Substitutions in a minibinder against a Marinococcus PTS subunit IIA

The binder covers a surface of the Marinococcus PTS sugar transporter subunit IIA where helices meet loops, and where exposed leucines and a phenylalanine lie among histidines, asparagines and aspartates.

Target sequence: MKFLPEEMINVQHPVSSPEEAIRAAGDLLEKEKTISSSYIQAMVEAYISQGAYFVLAPGVAVPHARPQDGALESAISFVQLEEPVVFGHSTNDPVTLVFGLSAASNDEHLHILQKLTMLLNDPSTIEHMKKAQNVEDIKKIIQRSGMKK

Starting binder, 94 residues: GLKEVRELQKKIDVVSKEVKELAKMPPSPERDKLVKEAEKQRLRAQQATFVEQEVLDYTPETEEMKEENKKARKELKEVKKEVHKVHRKIKKLQ

Here is the predicted structure of the unmutated complex.
């Protein structure tokens, strides 16, 4: 499991669309070989066909696909967007924080999702992540939350 | 189930609007505390509804994960109560 390793964190990332935001999170997962490129395609297709169902909380999106779509390892990537993006969610837009999620099985999917929700359980954590200037700021937030490993 | 998710989402939407109106009131210790509590319970509730949707879509494979899903559903029940309490507190202050 690769839960928000430094190599999968990108801060102040410019995008011009929800699709670009999803791909940015997916590119981090693929770079670290936790997914195949077909998984990124599946995440984008899920957004196009189903809309903003993966916007978990105000300002927070969790794009993901199914294990069989090309997940190789359980992982969470993170992209803080330079500018907020409207995904089309009724109450949680606009999105600033994008967490790409991959898992190789249903149990791993549910487990890593639980871990992510524990991290994001405090509104101050979300606000600090939105204001982060660099990767070190994100690392400190994760460390203070007690989500080590 | 899906019915519980829809019902809680409706309550979340109501509280979200009420918090926006509450934020327009003159600042006070009572108002500031309630805004913070309401946003905390709204976030908690939104996450609980999201988790329930995922539990419905991703069948657990082990007894360990089935037990974790039971905890998530207990959290859903608890946060429904907390959202109701916050709603009542907002109405009393207004």
């Amino acid at each position: 499991m690769k839960f928000l390793p430094e190599e999968m964190i990108n801060v102040q990332h410019p995008v011009s669309s929800p699709e670009e935001a999803i791909r940015a999170a997916g590119d981090l997962l693929e770079k670290e070989k936790t997914i195949s490129s077909s998984y990124i395609q599946a995440m984008v297709e899920a957004y196009i066909s189903q809309g903003a169902y993966f916007v978990l909380a105000p300002g927070v999106a969790v794009p993901h696909a199914r294990p069989q779509d090309g997940a190789l390892e359980s992982a969470i990537s993170f992209v803080q967007l330079e500018e907020p993006v409207v995904f089309g969610h009724s109450t949680n837009d606009p999105v600033t924080l994008v967490f790409g999620l991959s898992a190789a099985s249903n149990d791993e999917h549910l487990h890593i999702l639980q871990k992510l929700t524990m991290l994001l359980n405090d509104p101050s954590t979300i606000e600090h992540m939105k204001k982060a200037q660099n990767v070190e700021d994100i690392k400190k937030i994760i460390q203070r939350s007690g989500m080590k490993k | 189930g899906l019915k519980e998710v829809r019902e809680l989402q409706k309550k979340i939407d109501v509280v979200s609007k009420e918090v926006k109106e509450l934020a327009k009131m003159p600042p006070s210790p009572e108002r500031d505390k309630l805004v913070k509590e309401a946003e905390k319970q709204r976030l908690r509730a939104q996450q609980a509804t999201f988790v329930e949707q995922e539990v419905l879509d991703y069948t657990p494979e082990t007894e360990e994960m089935k037990e974790e899903n039971k905890k998530a559903r207990k959290e859903l029940k608890e946060v429904k109560k907390e959202v109701h309490k916050v709603h009542r507190k907002i109405k009393k202050l207004q």

The binder lays its second helix across this surface, with the following loop and the start of the third helix at one edge. Nothing here is measured in a lab: every structure and outcome is a computed prediction. Each step modifies the reference, the best design so far. Substitutions are always in the binder, and the partners named are the target's.

Step 1 changes K to E at position 40, which grazes P123 from the second helix, and E to M at position 61, a loop residue hydrogen bonded to N106 and D107. The design ranks far lower. With no reliable pose to inspect, either substitution could be responsible.

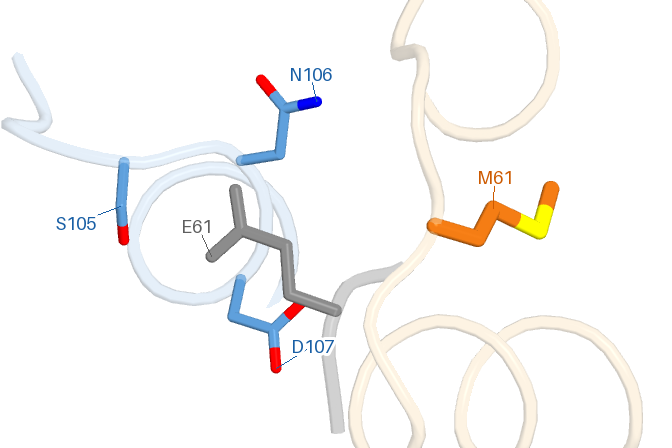
E to M at position 61 near S105, N106 and D107, with the variant laid onto the earlier pose; old side chains are gray, new ones orange and target residues blue. Only one of the repeated predictions is pictured each time, with dashes for its possible hydrogen bonds; a bond that most other predictions lack is treated as absent in the text.

Step 2 makes L to Q at position 43 and Q to M at position 47, both in the second helix. The leucine lies against N121, D122, P123 and I126, while the glutamine touches L56 and hydrogen bonds to the L120 backbone. Predicted affinity is essentially unchanged, and the reference stays. Q43 now bonds to that backbone and touches P58, and M47 meets L56, L120 and N121, so gains and losses may cancel.

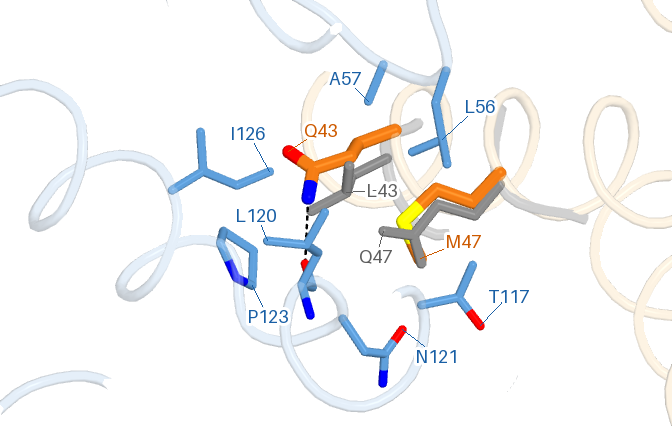
L to Q at position 43 and Q to M at position 47, with L56, L120, N121 and P123.

Step 3, in the third helix, pairs M to V at position 65, which rests on D107, L110 and H111, with N to L at position 69, which brushes L110 and Q114. The variant is predicted to bind worse. L69 reaches L110, but the shorter V65 no longer does. Hydrogen bonds from the binder's E54 to H109 and from its loop to N106 also disappear, perhaps outweighing the new packing.

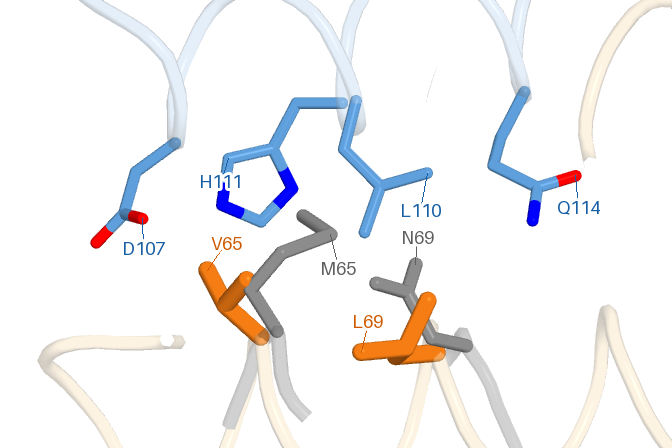
M to V at position 65 and N to L at position 69, with D107, L110, H111 and Q114.

Step 4 combines K to H at position 40, beside P123, with T to I at position 62, a loop residue hydrogen bonded to D107. It ranks lower. H40 packs against P123 and bonds to the N121 backbone, but I62, lacking a hydroxyl, keeps no steady contact. Either the loosened loop or the missing lysine could contribute.

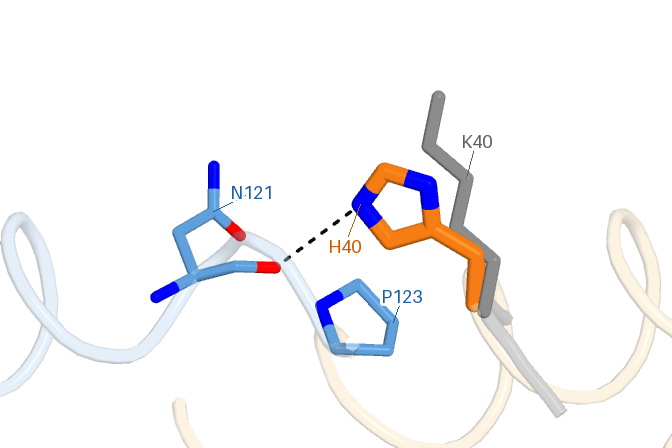
K to H at position 40, with N121 and P123.

Step 5 makes L to S at position 43, in its niche by P123 and I126, and T to S at position 62, next to D107. Predicted affinity is lower. S62 keeps the threonine's hydrogen bonds, whereas S43 loses steady contact with the target. Since glutamine was tolerated at 43 in step 2, serine may simply be too short.

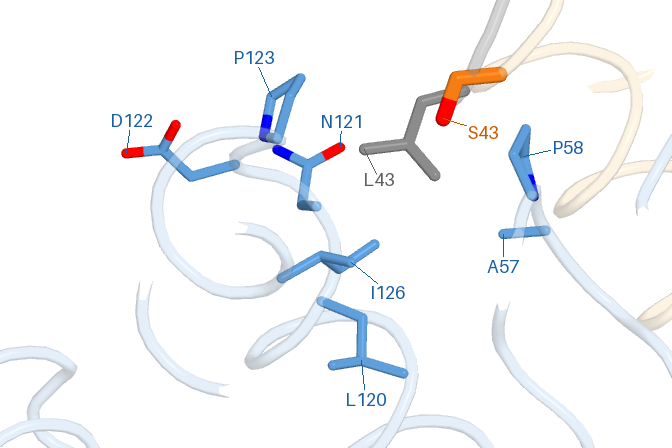
L to S at position 43, with N121, D122, P123 and I126.

Step 6 changes V to F at position 55, a second-helix residue just touching L110, and M to Q at position 65, which covers D107, L110 and H111. The design is predicted to bind far worse. No dependable pose emerges, so crowding by phenylalanine and the loss of methionine's nonpolar packing are only possibilities.

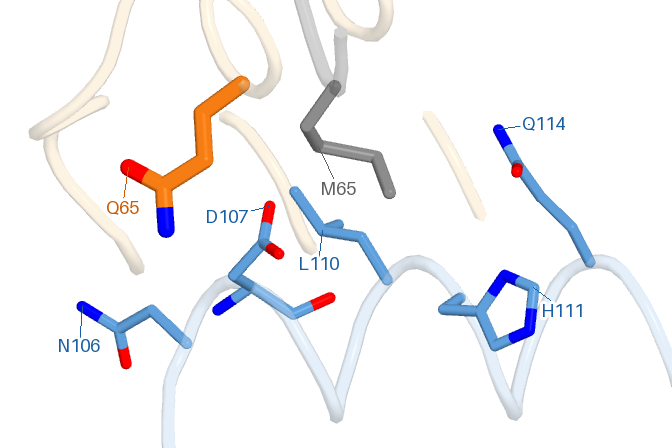
M to Q at position 65, with D107, L110 and H111.

Step 7 takes on the middle of the second helix with Q to V at position 46, which contacts N92, and F to L at position 50, whose ring sits among F54, L56 and L113. The pair ranks far lower and cannot be placed confidently. Leucine may underfill this hydrophobic site, though valine, a poor helix former, could also be at fault.

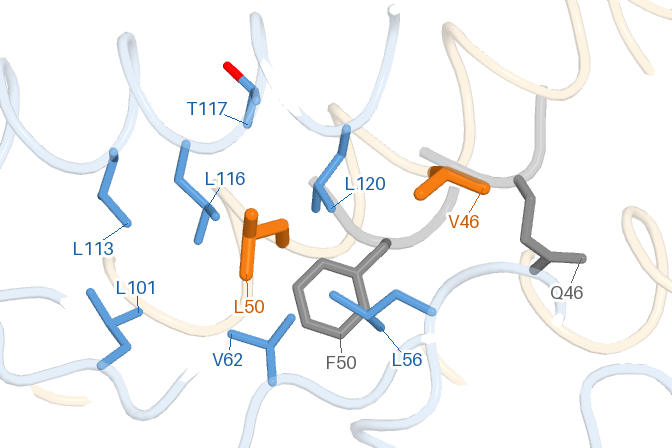
Q to V at position 46 and F to L at position 50, with L56, L113 and L120.

Step 8 is a single substitution, P to L at position 60, in the loop, where proline only skims D107 and L110. Predicted affinity is far lower. Leucine hardly reaches N106, the binder's T59 and E61 lose hydrogen bonds to that residue, and its Y58 leaves L110. Proline restricts the backbone, so it probably serves to shape the loop.

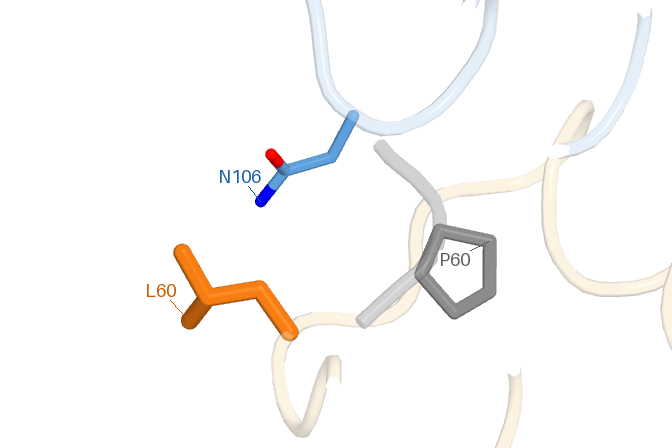
P to L at position 60 near N106, with the old binder laid onto the new pose.

Step 9 joins E to M at position 39, on the second helix at the fringe of P123, to P to V at position 60, the lightly touching loop proline. This variant ranks lower. M39 remains marginal, V60 has no steady partner, and the same contacts vanish as in step 8, which suggests the proline again.

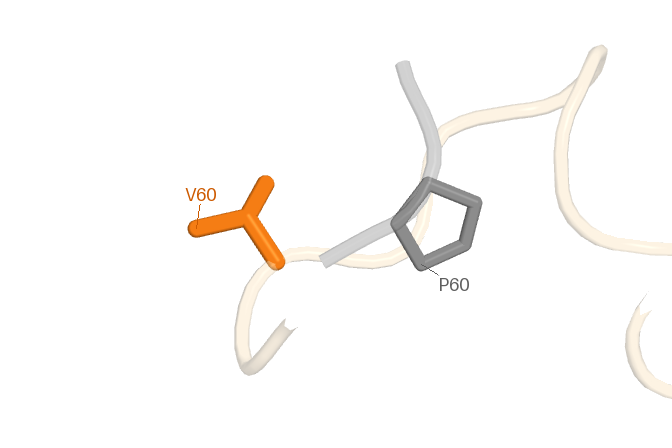
P to V at position 60, with the old binder laid onto the new pose and no target residue close enough to draw.

Step 10 makes Q to L at position 47, where glutamine touches L56 and bonds to the L120 backbone. The design is predicted to bind better and becomes the reference. Leucine gives up the hydrogen bond and packs against T117, L120 and N121. Nonpolar packing apparently suits this spot; methionine's possible benefit in step 2 may have been masked by the accompanying substitution.

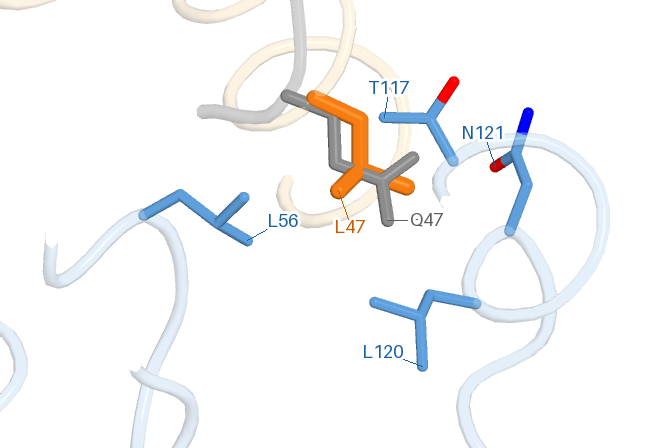
Q to L at position 47, with L56, T117, L120 and N121.

Step 11 reverses a charge in the third helix with E to K at position 68, where glutamate hydrogen bonds to H111. Predicted affinity is lower. Lysine forms a salt bridge with D107, but the H111 bond goes, as does one from the binder's T62 to D107. An exposed ion pair seems a poor trade for these.

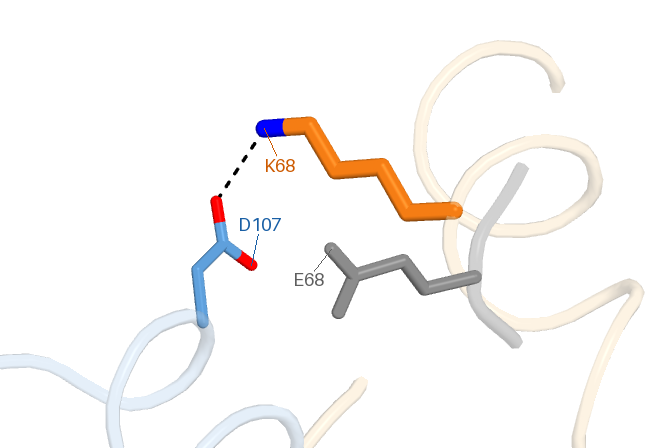
E to K at position 68 near D107, with the old binder laid onto the new pose.

Step 12 makes P to S at position 60, again in light contact with D107 and L110. It ranks far lower. Serine finds no steady partner, and the binder's E64 comes close to the like-charged D107. Small polar and larger nonpolar replacements both do poorly, consistent with a need for proline's rigidity.

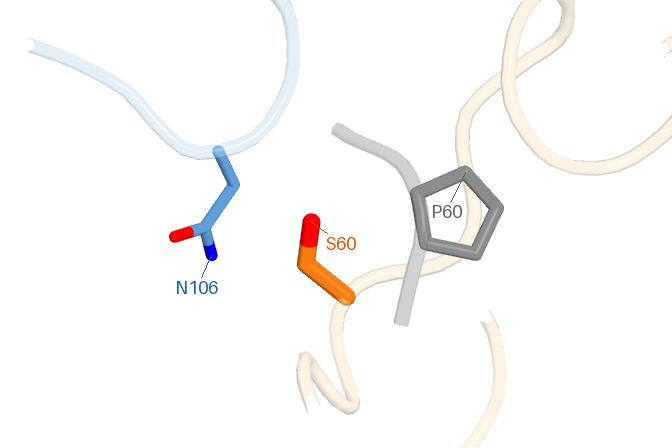
P to S at position 60 near N106, with the old binder laid onto the new pose.

Step 13 couples E to A at position 39, barely reaching P123, with H to D at position 84, a third-helix residue without a steady partner. Predicted affinity is higher, and both substitutions enter the reference. A39 stays peripheral and D84 has no steady contact in this model, so the contacts do not explain the gain.

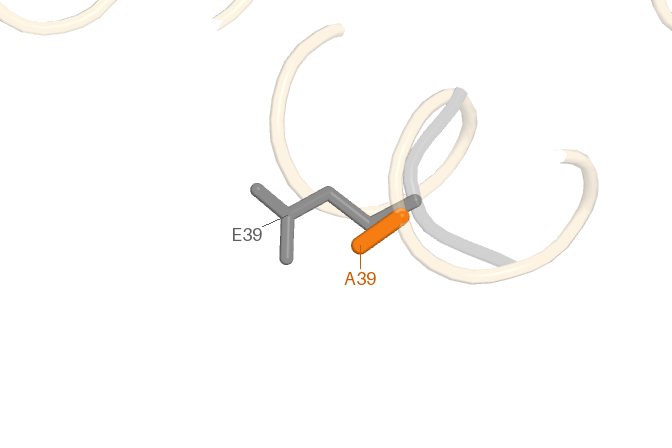
E to A at position 39, with no target residue close enough to draw.

Step 14 brings R to H at position 42, a second-helix residue that by now only grazes P58 and T91, and K to E at position 89, in the third helix and lacking steady contact. The design ranks higher and becomes the reference. Neither new residue engages the target steadily. However, the binder's K40 gains a salt bridge with D122 and its Q46 packs on A57, while its loop loses bonds to N106. The effect may be indirect, and neither substitution can be credited alone.

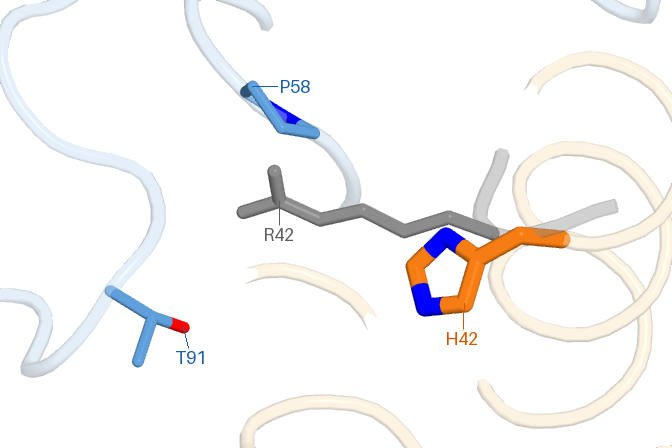
R to H at position 42, with P58 and T91.

Step 15 makes R to I at position 88, in the third helix and just within reach of T91. The ranking holds about level, so the reference is kept. Isoleucine is equally marginal there, suggesting that the position contributes little.

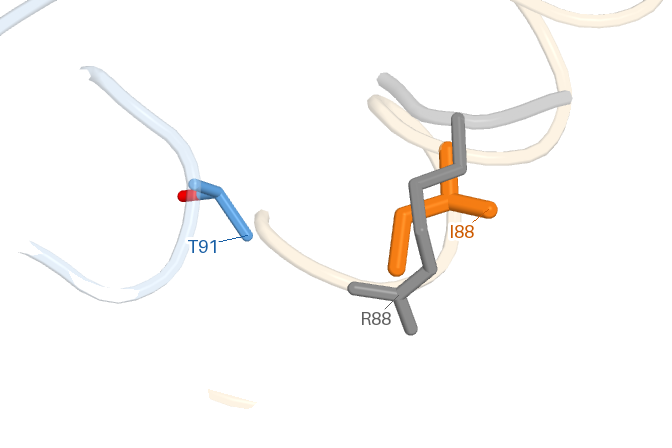
R to I at position 88, with T91.

The best design is that of step 14, carrying A39, H42, L47, D84 and E89. It is predicted to bind far better than the start, with a confidently modelled interface.

Final binder: GLKEVRELQKKIDVVSKEVKELAKMPPSPERDKLVKEAAKQHLRAQLATFVEQEVLDYTPETEEMKEENKKARKELKEVKKEVDKVHREIKKLQ

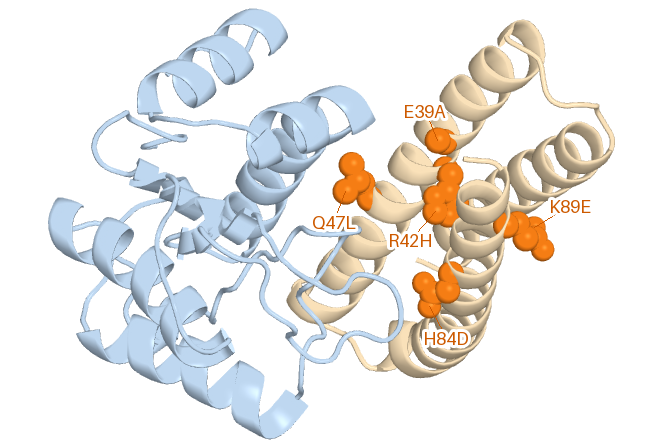
The final complex, with the target pale blue, the binder pale orange and side chains that differ from the start as orange spheres.

The predictions favor a binder whose second helix presents a nonpolar stripe: L43 against P123 and I126, L47 against L56, T117 and L120, and aromatic F50 among F54, L56 and L113, with V51 and V55 continuing over L113 and L110. Only leucine at 47 improves the design in isolation.

Polar side chains frame that stripe. The binder's K40 pairs with D122, R44 bonds to the N121 backbone, Q46 to N92 and E54 to H64 and H109, while Y58 lies against R66, N106, H109 and L110. From the third helix, D84 bonds to T91 in the final model, and H87 touches P58.

The predictions also favor keeping proline at 60, despite its scant contact, and avoiding lysine at 68. On the weaker evidence of paired substitutions, they discourage shrinking positions 43 and 50 or replacing K40 and M65.